The target is a MoaD/ThiS family protein.

Target sequence: MPIHVKLFGDLRKKVDETISGTASLRLNVDDPEIERISDFLKKFNIGENEVYHIFVNTRYAGLTKKVKDGDKVSLFPANMSVLYKWYFKREENE

Starting nanobody, numbered sequentially along the chain: QVQLVESGGGLVQVGGSLRLSCVVSGSFSSPILYGWYRQAPGKRREMVADILSSGRTIYAGSVKGRFTISRDNAKKTSYLQMNNVKPEDTGVYYCRLLYQDDYWGQGTQVTVSS

This is the structural model for those sequences.
């Protein structure tokens, strides 16, 4: 059973360099070597400093967060931090 | 309706060579990744090689310098050239395609004999 990964902004280009538009890139990844968020980043040569916010199942997470089948992972680049932080901060306070 | 069919497996002598092929059928755009993974009895399936849409290749340390992954986008085919095989290379080899979803072949047996 896969993990469900959404990549936003320029992170999408690290996975699919032909991508256009503004919509997130959605992947359903079933990779036995991906056990933590950092493993996904390493596979696609995404620098840890290129990912500013990580969410797993709508909760804020770090690079070492273990992932399991069915988890929903969202990865945001540094240049989206202001809008993203405002949006999720509001959801947490409710 | 994406299907992956491996071929080229079989018996090979230590130090020999074998070429695995994976033909993909169905409708999809350029895949993000083709891969080859293997599983020996009682062990987890492990990555052997991945080739990304950029052409970047990733190899398990145990196969670097001996195995080569390649892809032919026109034929919707990926290949694993296995050279100088060792007994530890014995296992079931699975091809992999990542396009929005991850797809796996049924596997082909590779057996390295002395």
């Amino acid at each position: 059973m896969p993990i469900h990964v959404k990549l936003f902004g320029d992170l999408r280009k690290k996975v699919d360099e032909t991508i256009s538009g503004t919509a997130s890139l959605r992947l359903n990844v079933d990779d036995p070597e991906i056990e933590r968020i950092s493993d996904f980043l390493k596979k696609f040569n995404i620098g840890e400093n290129e990912v500013y916010h990580i969410f797993v199942n709508t909760r804020y997470a770090g690079l070492t967060k273990k992932v399991k089948d069915g988890d929903k992972v969202s990865l945001f680049p540094a240049n989206m931090s202001v809008l993203y932080k405002w949006y999720f901060k509001r959801e947490e306070n409710e | 309706q994406v299907q992956l069919v491996e071929s080229g497996g079989g018996l090979v002598q230590v130090g020999g060579s074998l070429r695995l092929s994976c033909v993909v059928s169905g409708s999809f755009s350029s895949p993000i990744l083709y891969g080859w993974y293997r599983q020996a009895p009682g062990k987890r399936r492990e990555m052997v090689a991945d080739i990304l849409s950029s052409g970047r290749t990733i190899y398990a340390g145990s196969v670097k310098g001996r195995f080569t992954i390649s892809r032919d986008n026109a034929k919707k085919t990926s290949y694993l050239q296995m050279n100088n095989v060792k007994p530890e290379d014995t296992g079931v080899y699975y091809c992999r395609l990542l396009y929005q979803d991850d797809y796996w072949g049924q596997g082909t047996q590779v057996t390295v004999s002395s």

All structures and binding changes described here are predictions of a computational model, not observations.

## Step 1: I32V+Q100I

Binder I32, in CDR1, rests against target V15, L27 and F44, while Q100, in CDR3, forms a backbone hydrogen bond with target N28. The I32V+Q100I variant is predicted to bind far less tightly than the parent sequence, here the starting nanobody. The model cannot place it reliably. Valine may underfill the hydrophobic patch, but either substitution could be responsible.

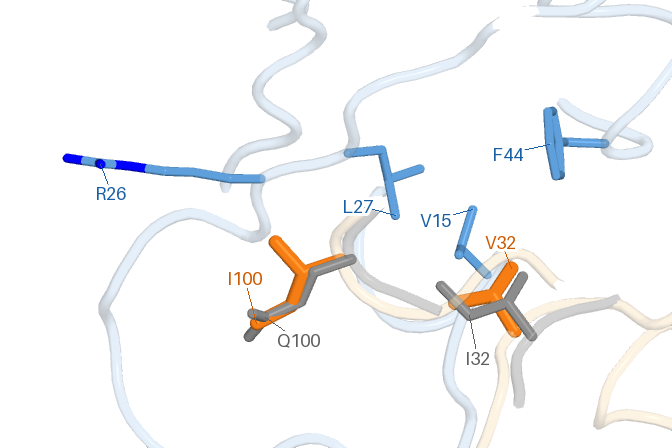
I32V+Q100I near target V15, R26, L27 and F44, with old side chains gray, new ones orange and target residues blue. The close-ups each come from a single predicted structure, whose polar contacts are dashed; the description keeps to bonds found in a majority of the models.

## Step 2: D50E+I58W

In CDR2, binder D50 forms a salt bridge with target K43, close to the like charge of target D31, and I58 leans on that same lysine. Engineered into the parent sequence, D50E+I58W greatly loosens predicted binding. No dependable pose emerges. Both side chains grow, so crowding around K43 is plausible.

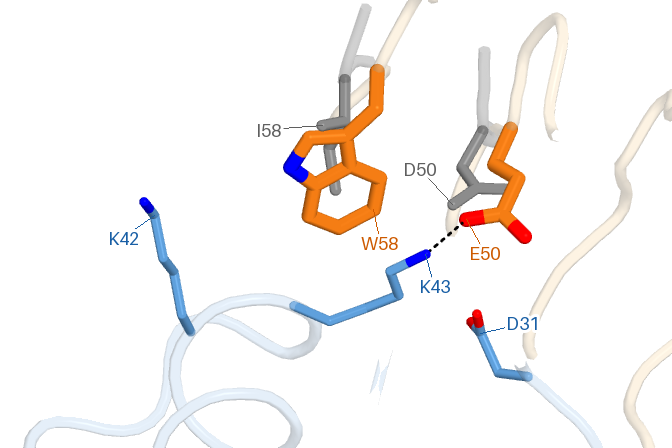
D50E+I58W beside target D31, K42 and K43.

## Step 3: I32Y

Consider I32Y, which replaces the isoleucine lying against target V15, L27 and F44. Predicted affinity is sharply lowered. The tyrosine keeps V15 and L27 and reaches target D16 and L25, but leaves F44. Elsewhere, binder L98 meets F44 and binder D102 meets target V29. The bulky, polar-tipped ring probably suits this patch less well than isoleucine, despite the added contacts.

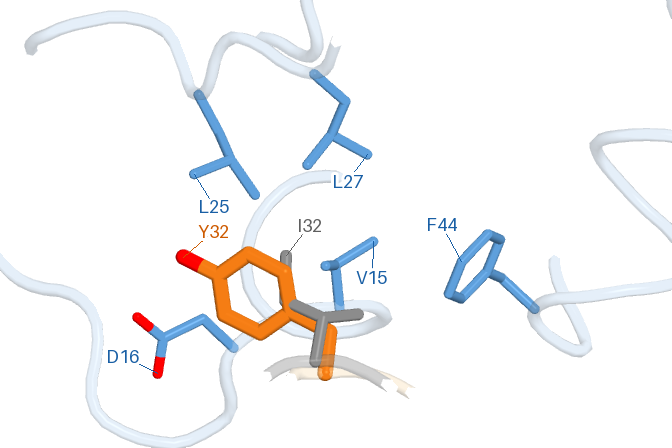
I32Y among target V15, D16, L25, L27 and F44.

## Step 4: D102E

Binder D102, in CDR3, pairs its backbone with that of target N28, and both touches target D30 and hydrogen-bonds to its backbone. D102E is predicted to be strongly unfavorable for binding. The variant's position on the target is uncertain. Since the charge is unchanged, the extra methylene probably spoils a close fit.

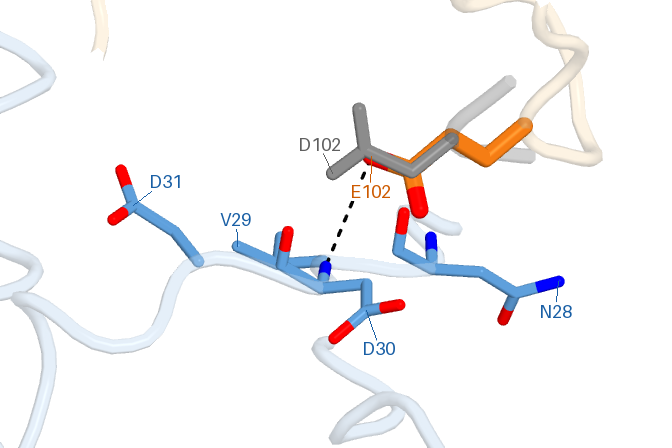
D102E alongside target N28, V29, D30 and D31.

## Step 5: S53G+I58F

In CDR2, binder S53 only grazes target V15 and E17, and I58 contacts target K43. The modelled complex with S53G+I58F is much weaker than with the parent sequence. It has no trustworthy pose. Glycine may slacken the loop, or the ring may crowd K43; the pair does not tell us which.

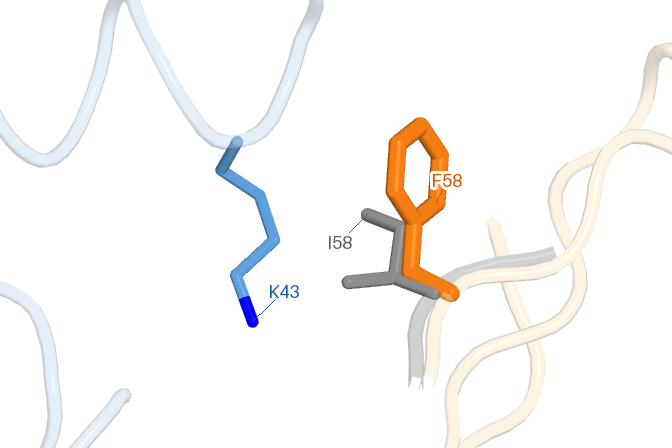
I58F near target K43, with the variant laid onto the parent's pose.

## Step 6: P31G

Binder P31, in CDR1, makes no lasting contact with the target. In the model, P31G loosens binding severely. No reliable complex results, and direct contacts cannot explain why. Proline restricts the backbone whereas glycine frees it, so P31 may hold its binder neighbors I32 and L33 in place against target F44.

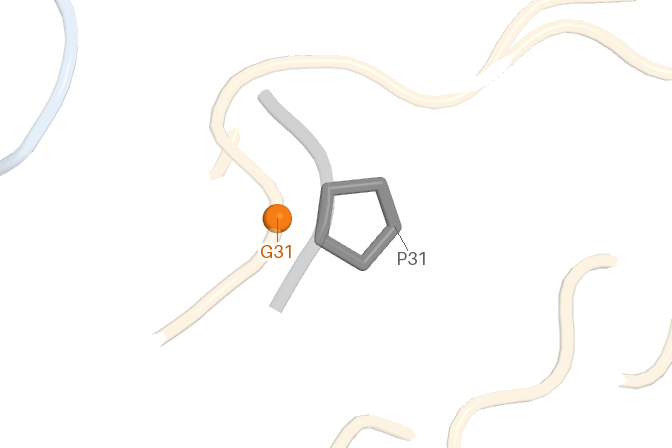
P31G, with no target residue close enough to be drawn.

## Step 7: R56K+D102T

Consider R56K+D102T. Binder R56, in CDR2, hydrogen-bonds to the backbone of target K43 and lies against target N45, while D102 holds target N28 and D30. Expected affinity is lowered relative to the parent sequence.

The lysine keeps N45 but bonds to the backbone of target K42 instead. The threonine retains the aspartate's contacts and adds a hydrogen bond to the N28 backbone. Binder L98 gains target F44, but binder I32 loses target L27, and framework Y37 loses its hydrogen bond to target K43. A weaker hold on K43 may be the cost.

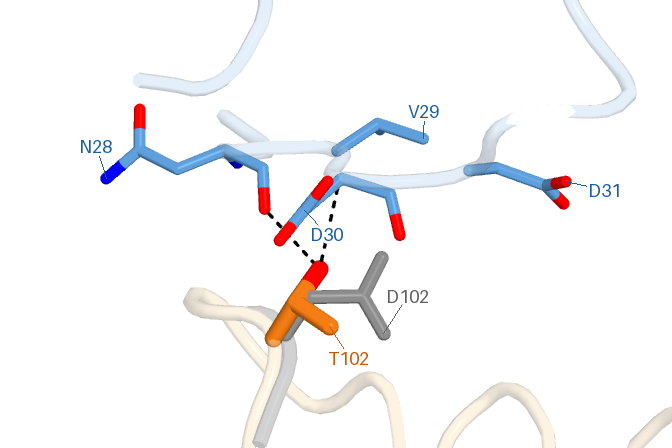
D102T alongside target N28, V29, D30 and D31.

## Step 8: R56T+D101H

Binder R56 reaches the backbone of target K43 and touches N45, while D101, in CDR3, hydrogen-bonds to target N28. R56T+D101H is computed to be highly unfavorable for binding. The model finds no convincing placement. Threonine probably lacks arginine's reach, though the histidine may also contribute.

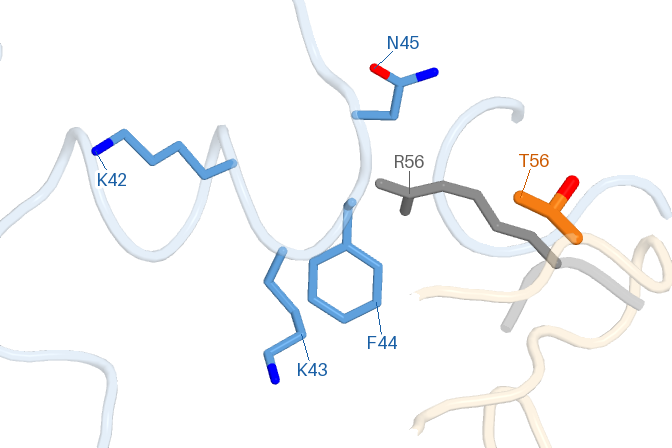
R56T near target K42, K43, F44 and N45.

## Step 9: R56Q+D102Y

These substitutions replace binder R56, which contacts target K43 and N45, and D102, which contacts target N28 and D30. The R56Q+D102Y variant is expected to bind far less tightly than the parent sequence. Its pose is unresolved. Losing arginine's guanidinium group and forcing a ring into the aspartate's place are both possible causes.

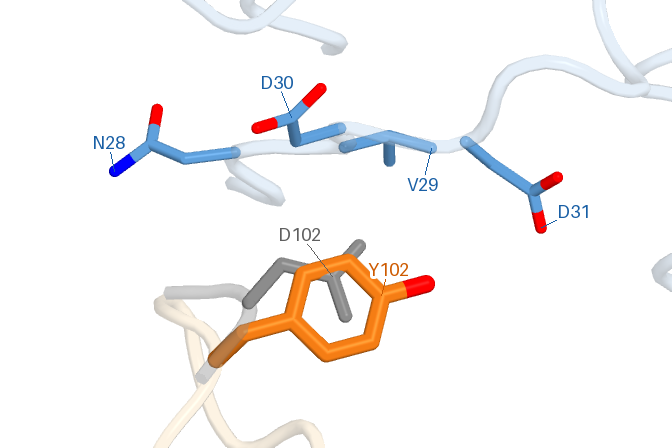
D102Y alongside target N28, V29, D30 and D31.

## Step 10: S54Y+I58Q

In CDR2, binder S54 just brushes target E17, and I58 sits against target K43. Introduced into the parent sequence, S54Y+I58Q loosens predicted binding.

The tyrosine rests on E17 and hydrogen-bonds to the backbone of target K14, and the glutamine bonds to the K43 backbone. Binder L98 gains target F44 and D50 moves clear of target D31, but framework M47 stops resting against target E33. The contacts do not readily explain the loss, although exposed hydrogen bonds often gain little because they replace bonds to water.

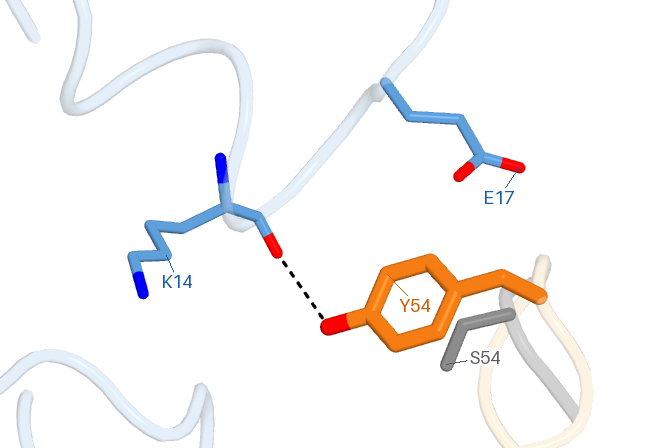
S54Y near target K14 and E17.

## Step 11: D102W

Consider D102W, which replaces the small aspartate fitted against target N28 and D30. Computed affinity drops steeply. The model offers no credible pose. Together with D102E, this suggests little room for a larger side chain here.

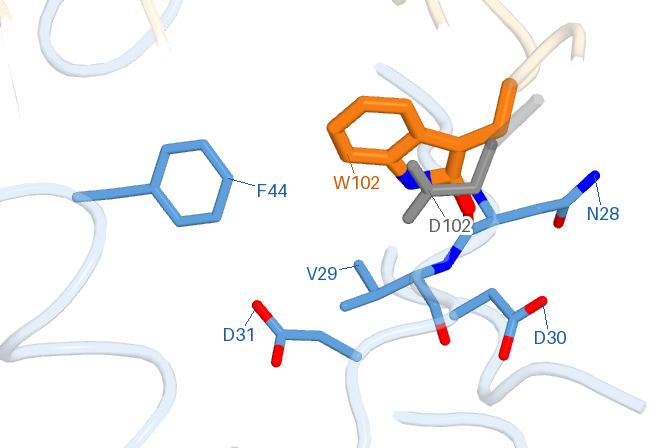
D102W near target N28, V29, D30, D31 and F44.

## Step 12: R56K

R56K now appears alone, replacing the arginine that bonds to the backbone of target K43 and touches N45. It is predicted to be unfavorable for binding. The lysine lacks the hydrogen bond and hardly reaches N45, although binder L98 gains target F44. Positive charge alone seems insufficient, and arginine's longer, flat-ended side chain probably matters. This substitution could also account for the loss in step 7.

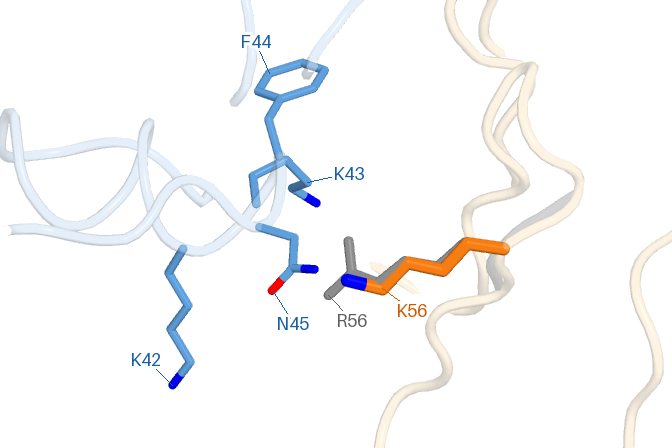
R56K near target K42, K43, F44 and N45.

## Step 13: R96H+L98M

In CDR3, binder R96 lies against target D31 and forms a salt bridge with it, near the like charge of target K43. Binder L98 only skims target N28 and F44. The modelled R96H+L98M complex is far weaker than the parent's. Its arrangement is uncertain. A shorter, mostly neutral histidine would struggle to keep the salt bridge, but the methionine's effect cannot be separated out.

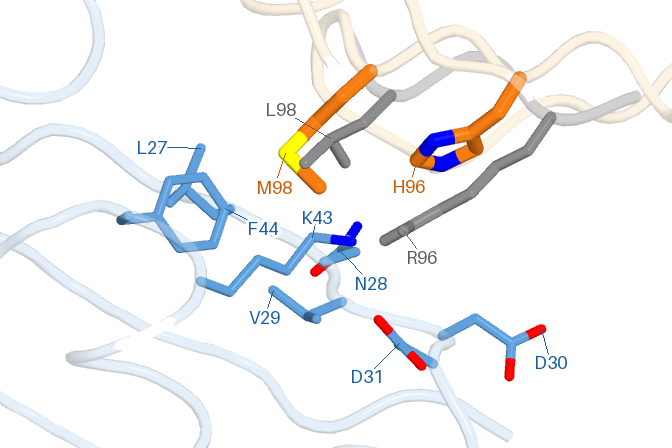
R96H+L98M near target L27 through D31, K43 and F44.

## Step 14: Q100W+D101K

Binder Q100 and D101 both hydrogen-bond to target N28, the former backbone to backbone. Built into the parent sequence, Q100W+D101K greatly weakens predicted binding. No pose can be trusted. Tryptophan's bulk, or the charge reversal near target R26, may disturb the pairing of CDR3 with this target strand.

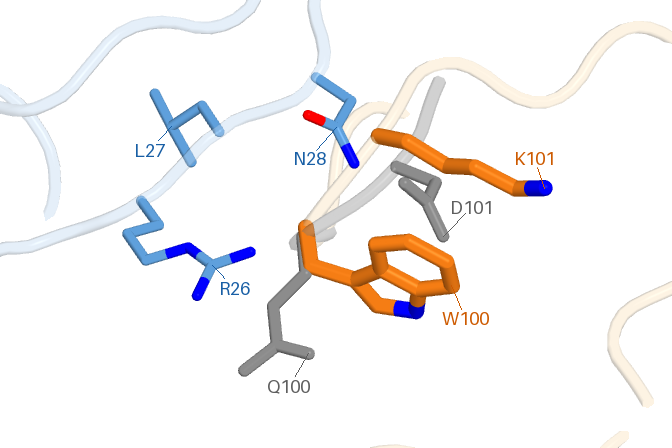
Q100W+D101K near target R26, L27 and N28, with the variant laid onto the parent's pose.

## Step 15: L98I+Q100V

Consider L98I+Q100V. Binder L98 lightly touches target N28 and F44, and Q100 pairs with the N28 backbone. Expected affinity is much lowered. The model cannot settle on a placement. Both new side chains branch next to the backbone, which might reshape CDR3.

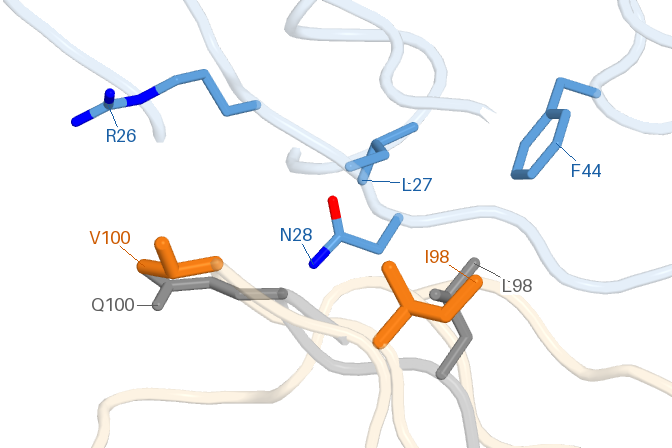
L98I+Q100V near target R26, L27, N28 and F44.

## Step 16: S54A

S54A removes the hydroxyl from a binder serine that scarcely meets target E17. It is predicted to be strongly unfavorable for binding. The alanine rests against E17, and binder D102 gains target V29, so the contacts leave the loss unexplained. The hydroxyl may help support CDR2 itself.

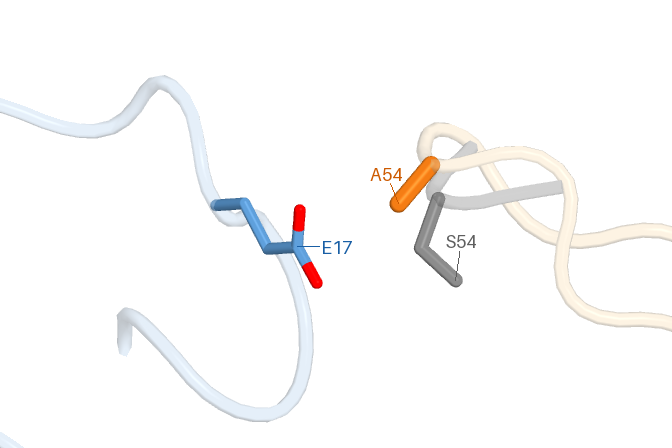
S54A beside target E17.

## Step 17: Q100R

Q100R changes a binder residue whose contact with target N28 runs through the backbone. The variant is predicted to bind more tightly than the parent sequence, and becomes the new parent.

The arginine keeps the backbone bond, lies against target L25 and forms a salt bridge with target D16. Elsewhere, binder R56 adds a bond to the backbone of target K42, and I32 loses target L27. Arginine probably suits this site because its long stem covers the leucine while its charged tip reaches the aspartate. The isoleucine, tryptophan and valine tried here, always with a second substitution, offer no such charge.

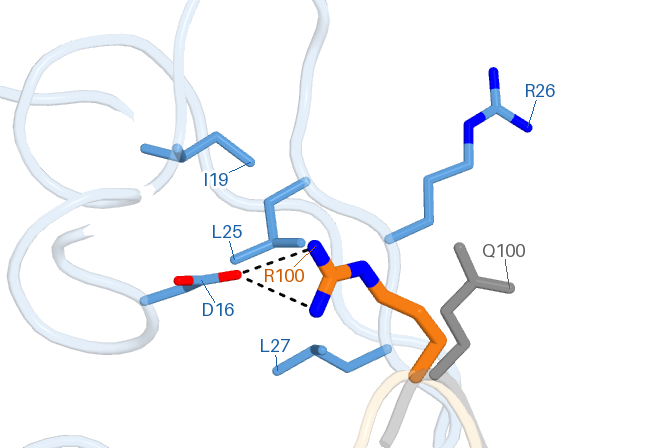
Q100R among target D16, I19, L25, R26 and L27.

## Step 18: L52F+D101T

Binder L52, in CDR2, touches target F44, and D101 hydrogen-bonds to target N28. Engineered into the parent sequence, which now carries Q100R, L52F+D101T tightens predicted binding. Both substitutions are kept.

The phenylalanine spans target K43 and F44, and the threonine keeps the hydrogen bond while nestling against N28. Binder L98 gains F44, as it also does in several weaker variants, and I58 loses K43. Broader nonpolar coverage and a snugger fit at N28 are both plausible reasons, but neither substitution is tested alone.

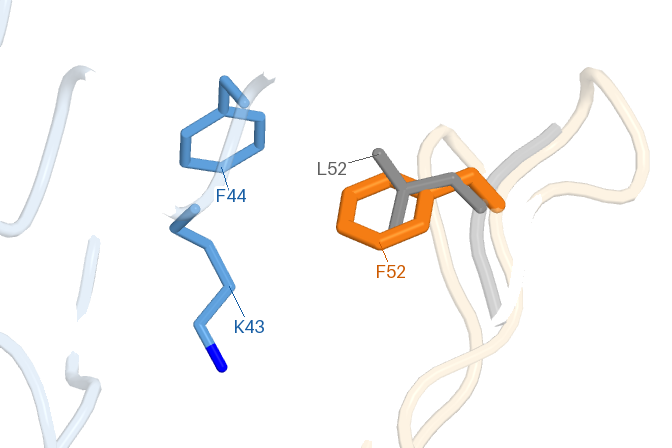
L52F against target K43 and F44.

## The resulting design

The best design carries L52F+Q100R+D101T. It has a confidently modelled interface and is predicted to bind far more tightly than the starting nanobody.

Final sequence: QVQLVESGGGLVQVGGSLRLSCVVSGSFSSPILYGWYRQAPGKRREMVADIFSSGRTIYAGSVKGRFTISRDNAKKTSYLQMNNVKPEDTGVYYCRLLYRTDYWGQGTQVTVSS

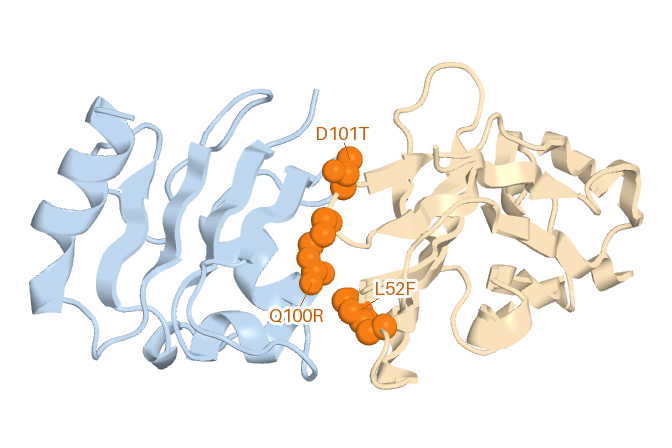
The whole final complex, with the target pale blue, the binder pale orange and side chains that differ from the start as orange spheres.

## What this target wants

The predictions favor hydrophobic side chains around target F44, supplied by binder I32, L33, F52 and L98. Along the target strand, they favor CDR3 backbone pairing with N28, an arginine at binder position 100 to reach target D16 and L25, and compact polar residues at binder positions 101 and 102.

The modelled interface also relies on complementary charges: binder D50 with target K43, R96 with target D31, and framework R44 with target E35. Arginine is preferred at binder position 56, where it bonds to the backbone of target K42 and K43. Framework Y37, M47 and W104 complete the surface against target D30, P32, E33 and K43.

The predictions argue against tyrosine at binder position 32, larger side chains at 102 and lysine at 56. They also favor keeping binder P31 and S54, although these make little or no contact. Substitutions that fare poorly only in pairs deserve caution, but their individual effects remain unknown.